The target is elongation factor 1-beta from a Candidatus Woesearchaeota archaeon.

Target sequence: MAGIIITFKVVLESPEVDFEAVKDKVISAIEGYDCDIGNATIEEVAYGIKAIKIIFLMDEKKGGTENLEEKLKEIEGVSSVEVLDVRRAVG

Starting binder: PLEFYKQFQFDKKNLPVQVKIMLTVFRDWIEELIEEEGFYEDYEEIVEILREQIEKLGAEQIEKYGLGYYDLKEILREAIDDVLANQ

Predicted complex (target, then binder):
Amino acid sequence: MAGIIITFKVVLESPEVDFEAVKDKVISAIEGYDCDIGNATIEEVAYGIKAIKIIFLMDEKKGGTENLEEKLKEIEGVSSVEVLDVRRAVG
Amino acid sequence: PLEFYKQFQFDKKNLPVQVKIMLTVFRDWIEELIEEEGFYEDYEEIVEILREQIEKLGAEQIEKYGLGYYDLKEILREAIDDVLANQ
């Protein structure tokens, strides 16, 4: 089955946001979309704002990331979702 | 040693996601190198060119995500084989 490797940058709303809680919800949403998480890390963006950088595998049959992006934006504490990279996976 | 490697280790349908990510990254790097520099048939030559980039990935982060028992050199060799097989 051909897959797509996607990298999201999920920017949090403020320094006060509970990063662990948002990270768990983001991971759950991606896995609930039948995707496989490869890596999730935290980055400082600016002004104390943090972002979650997530790399995951998605089945190419799903057509794109727009629906998943919208679901992630609905999570309390999420300011924005940016698609940093999209690649066709080996195998 | 490549024949042994292919027999035991790489069922691409059952690879961990982190290995698939590294194979994909390596494939793209090799294809870009061939496009810019020409075709390479010597594994050591390609590995040496890419060695610096492998070191930049940080062994600690790679090991943290389960790549510790997959040798990065062997992942790179598999990616090279895939690119060359599709020439």

The structures and binding effects described here, however believable, are computed and have not been measured.

## Round 1: I21 and V25

Q: What do I21->L and V25->I do in the binder's second helix?

A: Predicted affinity falls. Both replacements keep hydrophobic side chains, but neither this variant nor the starting design docks in a reliable position, so contacts cannot explain the drop. The starting design remains the parent, the best so far on which each round builds.

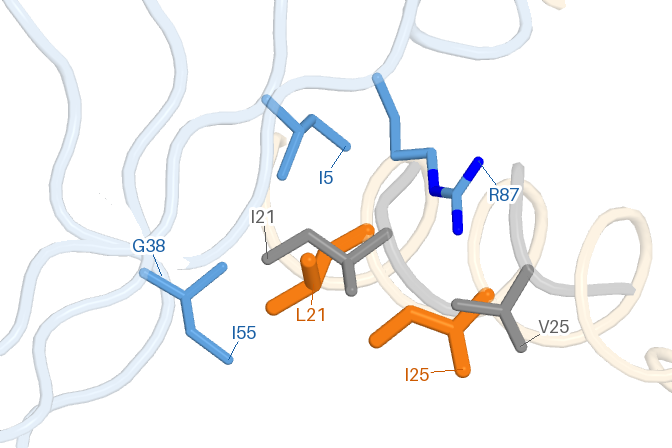
I21->L and V25->I near target I5, G38, I55 and R87, with old side chains gray, new ones orange and target residues blue. Here and below, any dashes link polar atoms that lie close in one sampled model; the description keeps to bonds found in a majority of the models.

## Round 2: V17 and T24

Q: How about V17->K with T24->V, on the same helix?

A: The pair is predicted to weaken binding. One adds a positive charge and the other removes a hydroxyl, but with the docking still uncertain, neither can be singled out.

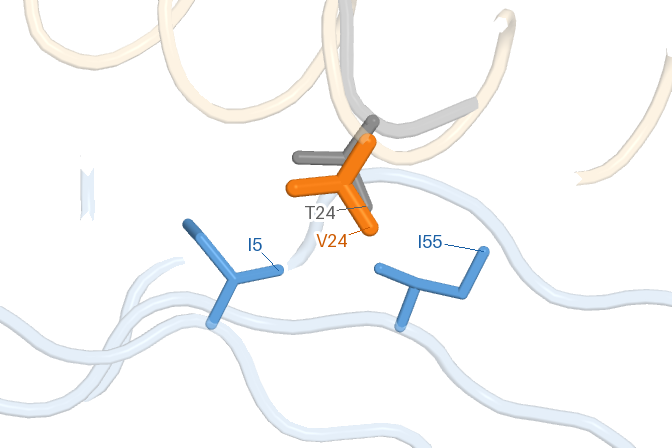
T24->V near target I5 and I55, with the old binder laid onto the new pose.

## Round 3: I21 and R27

Q: What happens with I21->T and R27->H?

A: This is a poorer predicted binder. Position 21 becomes smaller and more polar, while 27 loses its long, charged side chain. No dependable pose shows which matters.

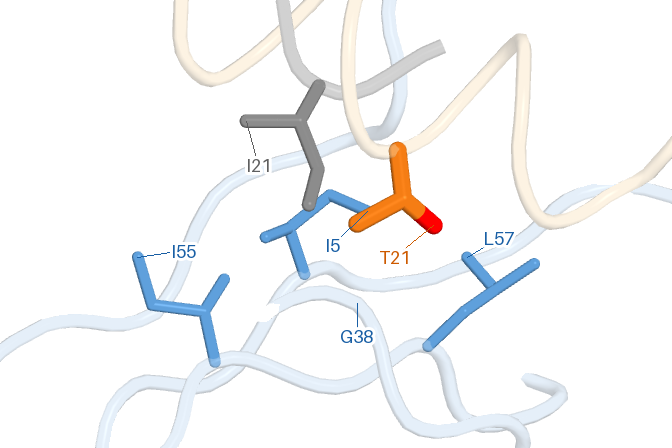
I21->T with target I5, G38, I55 and L57.

## Round 4: I21

Q: What does I21->W do alone?

A: It is predicted to be neutral. The much larger ring does not settle the binder into a clear pose, and the parent stays.

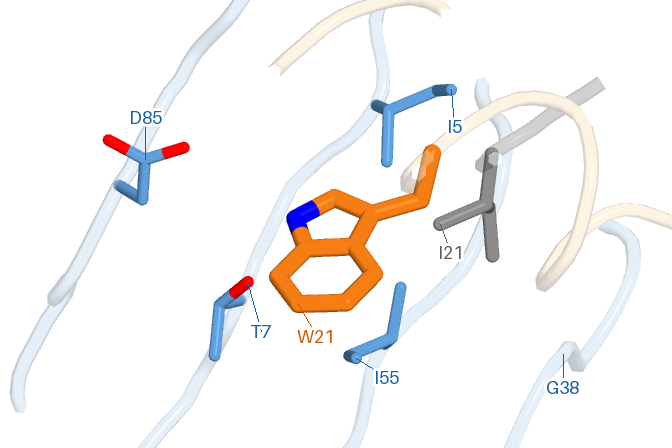
I21->W with target I5, T7, G38, I55 and D85.

## Round 5: K20 and I21

Q: And K20->R together with I21->M?

A: The variant is inferior by the score. The positive charge at 20 and hydrophobic character at 21 are preserved, but the placement is too uncertain to suggest a cause.

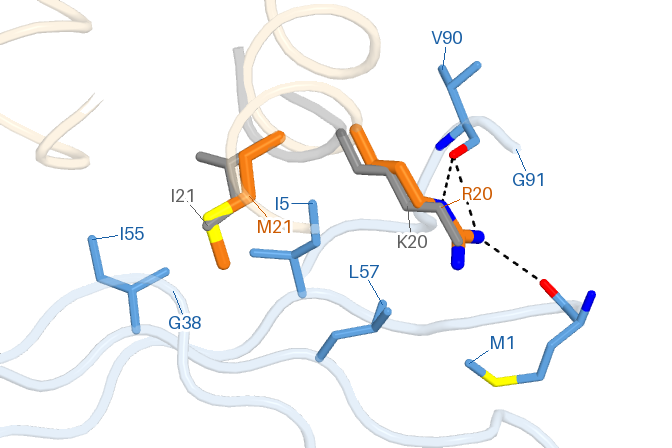
K20->R and I21->M among target residues including M1, I5, I55, L57 and V90.

## Round 6: T24, R27 and D82

Q: What comes of T24->D and R27->W in helix 2, plus D82->I in helix 5?

A: Together they are predicted to be deleterious. All three alter charge, and without a trustworthy complex their effects cannot be untangled.

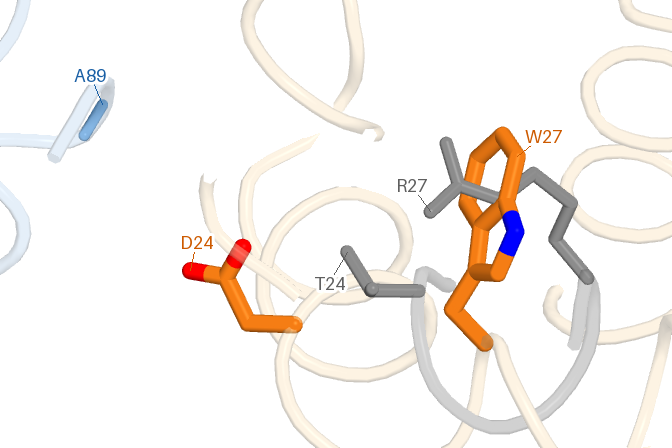
T24->D and R27->W near target A89, with the old binder laid onto the new pose.

## Round 7: V25

Q: What does V25->F do in helix 2?

A: Predicted affinity rises, and this becomes the parent. The binder now has a credible pose, with F25 resting against R87 on a target strand. An aromatic ring reaches farther than valine and offers a flat face to arginine, which may help anchor the helix.

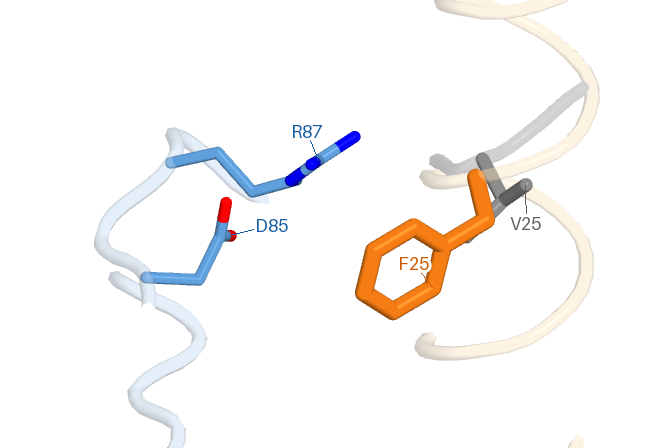
V25->F with target D85 and R87.

## Round 8: R27 and E44

Q: With F25 in place, how do R27->I and E44->D fare?

A: They make a poorer predicted binder. In the parent, R27 hydrogen-bonds to the backbone of target R88 and lies against target V90, while E44, in helix 3, makes no lasting contact. The variant loses its well-defined pose. Isoleucine's side chain cannot form that hydrogen bond, a likely cause, though E44->D may contribute.

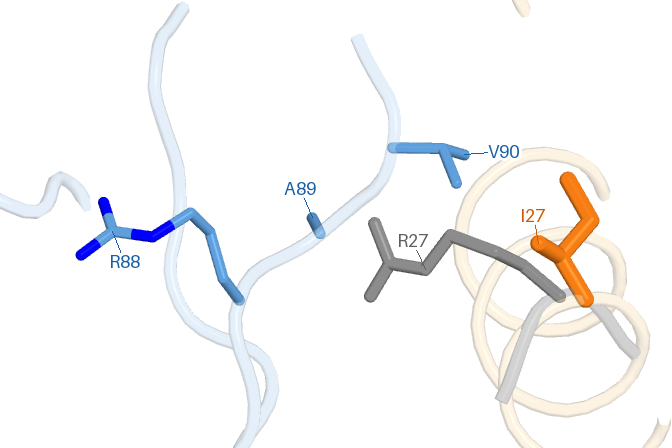
R27->I with target R88, A89 and V90.

## Round 9: W29, L33 and E60

Q: What about W29->F and L33->N in helix 2, with E60->D in helix 4?

A: Predicted affinity rises sharply, and all three pass into the new parent. None of these positions holds a contact with the target, before or after. Elsewhere, binder F8 gains packing against target N39, and binder K20 takes over from V17 against target L57. Binder L23 leaves target V90. The replacements may change how the binder's helices sit, but no single one can be credited.

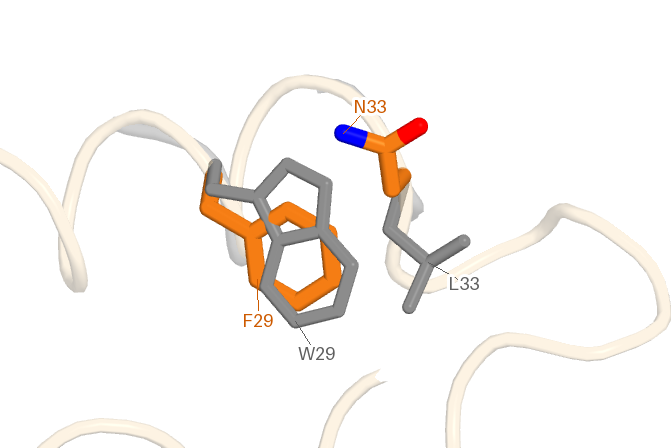
W29->F and L33->N, with no target residue close enough to draw.

## Round 10: I75

Q: What is the effect of I75->S in helix 5?

A: It is predicted to weaken binding. Neither residue engages the target, so the cause is probably indirect: a small polar side chain may support the binder's own packing less well.

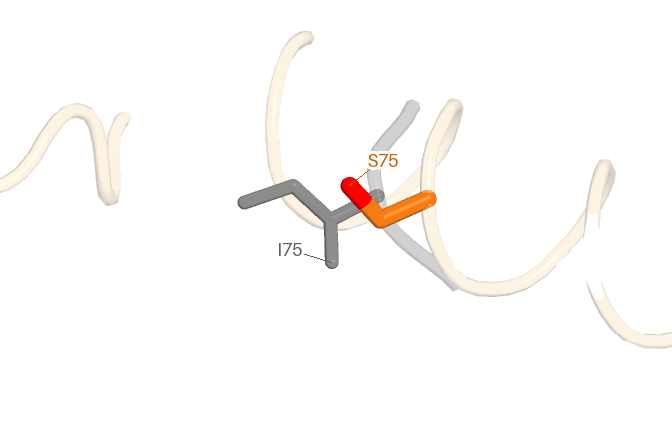
I75->S, with no target residue in range.

## Round 11: E52 and E74

Q: How do E52->K in helix 3 and E74->D in helix 5 compare with the parent?

A: The pair is superior by the score and is carried forward. Both positions stay clear of the interface, so contacts offer no explanation. Making the binder less negative might suit this acidic target, but the charge reversal is not tested alone.

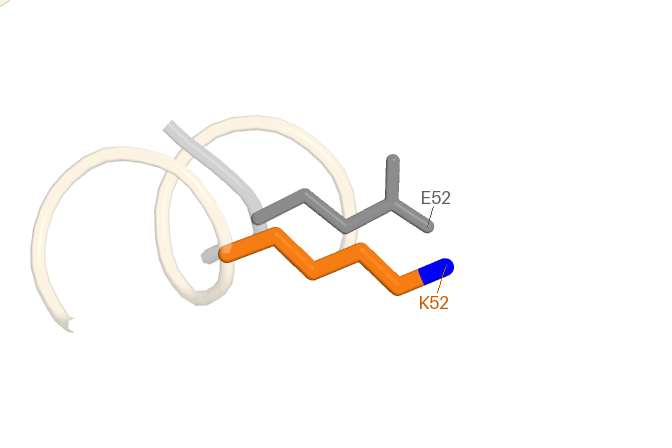
E52->K, with no target residue near enough to show.

## Round 12: G66

Q: What follows from G66->A, in a binder loop?

A: Predicted affinity falls steeply. G66 has no stable target contact, whereas A66 just grazes target N39, and the pose shifts. Binder F8 loses its packing on N39, and binder Q9 its backbone hydrogen bond to that residue, while binder L23 returns to target V90. Even a methyl group may crowd this region or restrict a turn that needs glycine.

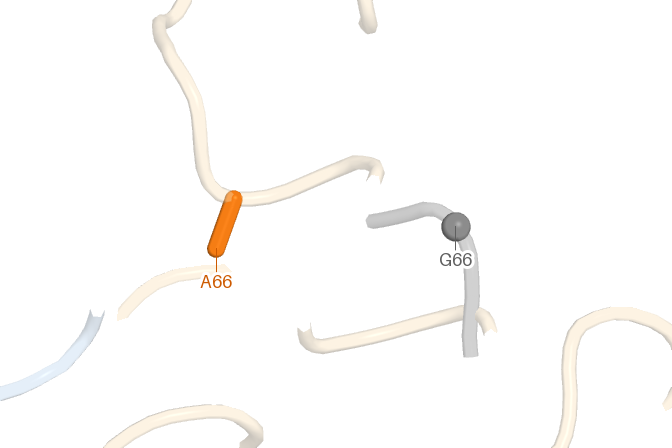
G66->A, with the old binder laid onto the new pose and no target residue close enough to draw.

## Round 13: Q7 and I34

Q: What do Q7->G in helix 1 and loop replacement I34->P do?

A: They are predicted to be strongly deleterious. Q7 brushes target N39 and G7 does not, while position 34 has no steady contact either way. The backbone hydrogen bond from binder Q9 to N39 also disappears. Glycine could loosen the first helix and proline could distort the loop; either might be responsible.

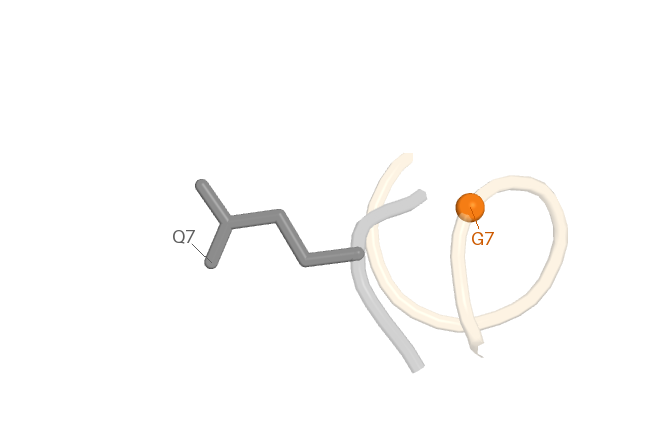
Q7->G, with no target residue within drawing distance.

## Round 14: F25

Q: What does adding a hydroxyl through F25->Y do?

A: The result is a far poorer predicted binder. Y25 still lies against target R87, but binder F8 and Q9 lose their hold on target N39, and binder K20 leaves target L57. Binder L23 again meets target V90. The hydroxyl may fit poorly here and nudge the binder away from its other contacts.

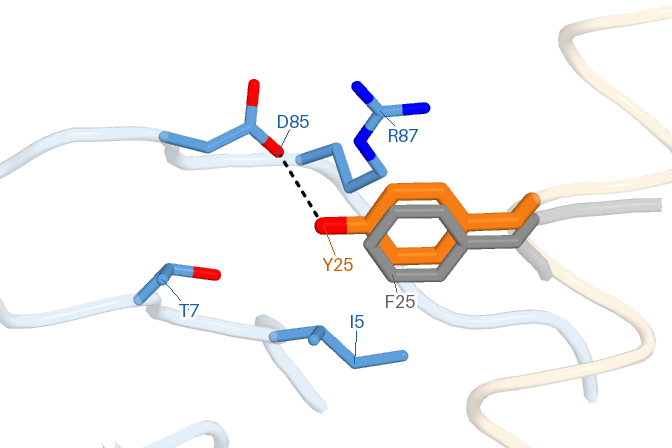
F25->Y with target I5, T7, D85 and R87.

## Round 15: P1 and Y5

Q: How about P1->Q at the binder's N-terminus and Y5->F in helix 1?

A: The pair is predicted to be beneficial and joins the parent. Neither position has a persistent target contact before or after, leaving the gain unexplained. An effect on the nearby loop carrying binder F8 and Q9 is possible.

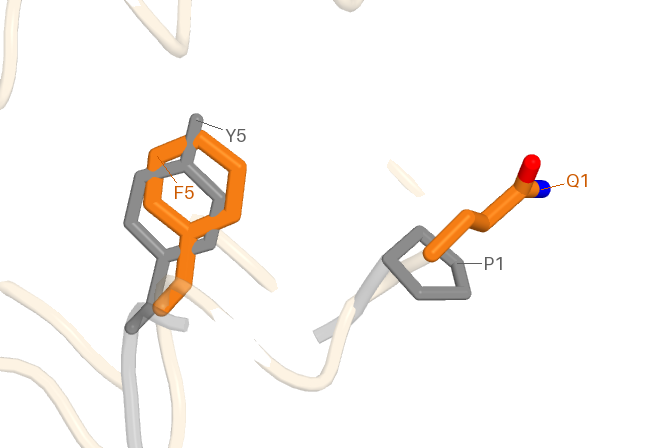
P1->Q and Y5->F, with no target residue near enough to draw.

## Round 16: G58

Q: What happens with G58->S, in another binder loop?

A: It is predicted to weaken binding greatly, so the parent stands. Neither residue contacts the target steadily. This loop may need a backbone shape that glycine adopts more easily than serine.

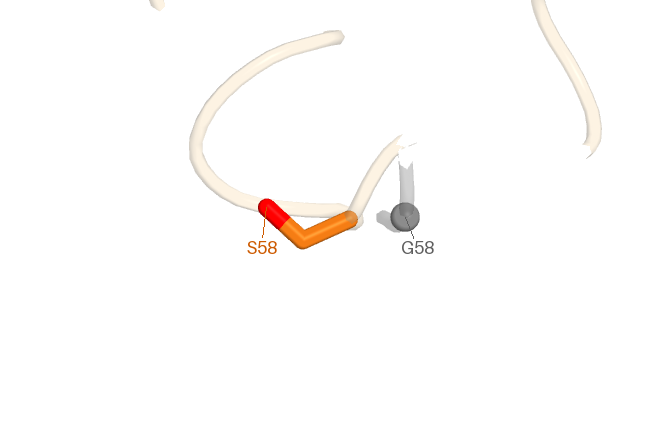
G58->S, with the old binder laid onto the new pose and no target residue in range.

## What the predictions favor

The best design comes from round 15 and carries P1->Q, Y5->F, V25->F, W29->F, L33->N, E52->K, E60->D and E74->D. It is a far better predicted binder than the start, with a confidently modelled interface.

Final binder: QLEFFKQFQFDKKNLPVQVKIMLTFFRDFIEENIEEEGFYEDYEEIVEILRKQIEKLGADQIEKYGLGYYDLKDILREAIDDVLANQ

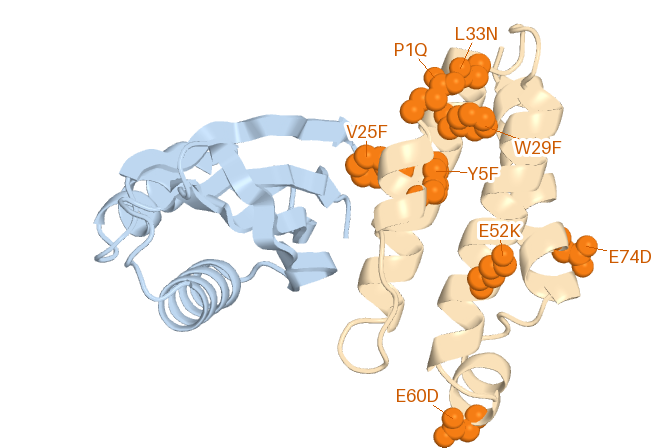
The final complex, with the target pale blue, the binder pale orange and side chains that differ from the start as orange spheres.

The predictions favor laying helix 2 across the target's strands. At its center, hydrophobic binder I21 packs on target I5 and I55. Binder V17 meets target D36, Q18 packs against target G38 and hydrogen-bonds to its backbone, and the long side chain of K20 lies on target L57 and A89. Small, polar binder T24 fits against target I5, R87 and A89 and hydrogen-bonds to the backbone of V90. These preferences rest mainly on the final model, since the positions are either untested or varied only before a reliable pose emerges.

Around target R87, the models favor phenylalanine at binder position 25, over both valine and tyrosine, and an acidic D28 that forms a salt bridge. Position 27 appears to need a long hydrogen-bond donor such as arginine, reaching the backbone of target R88 and covering V90. At the other end, binder F8 supplies aromatic packing and Q9 a backbone hydrogen bond to target N39.

The predictions argue against disturbing that N39 contact, replacing the binder's loop glycines 58 and 66, putting serine at 75, or combining glycine at 7 with proline at 34. Residues that never touch the target can still change predicted affinity greatly, probably by shaping the fold that presents the interface.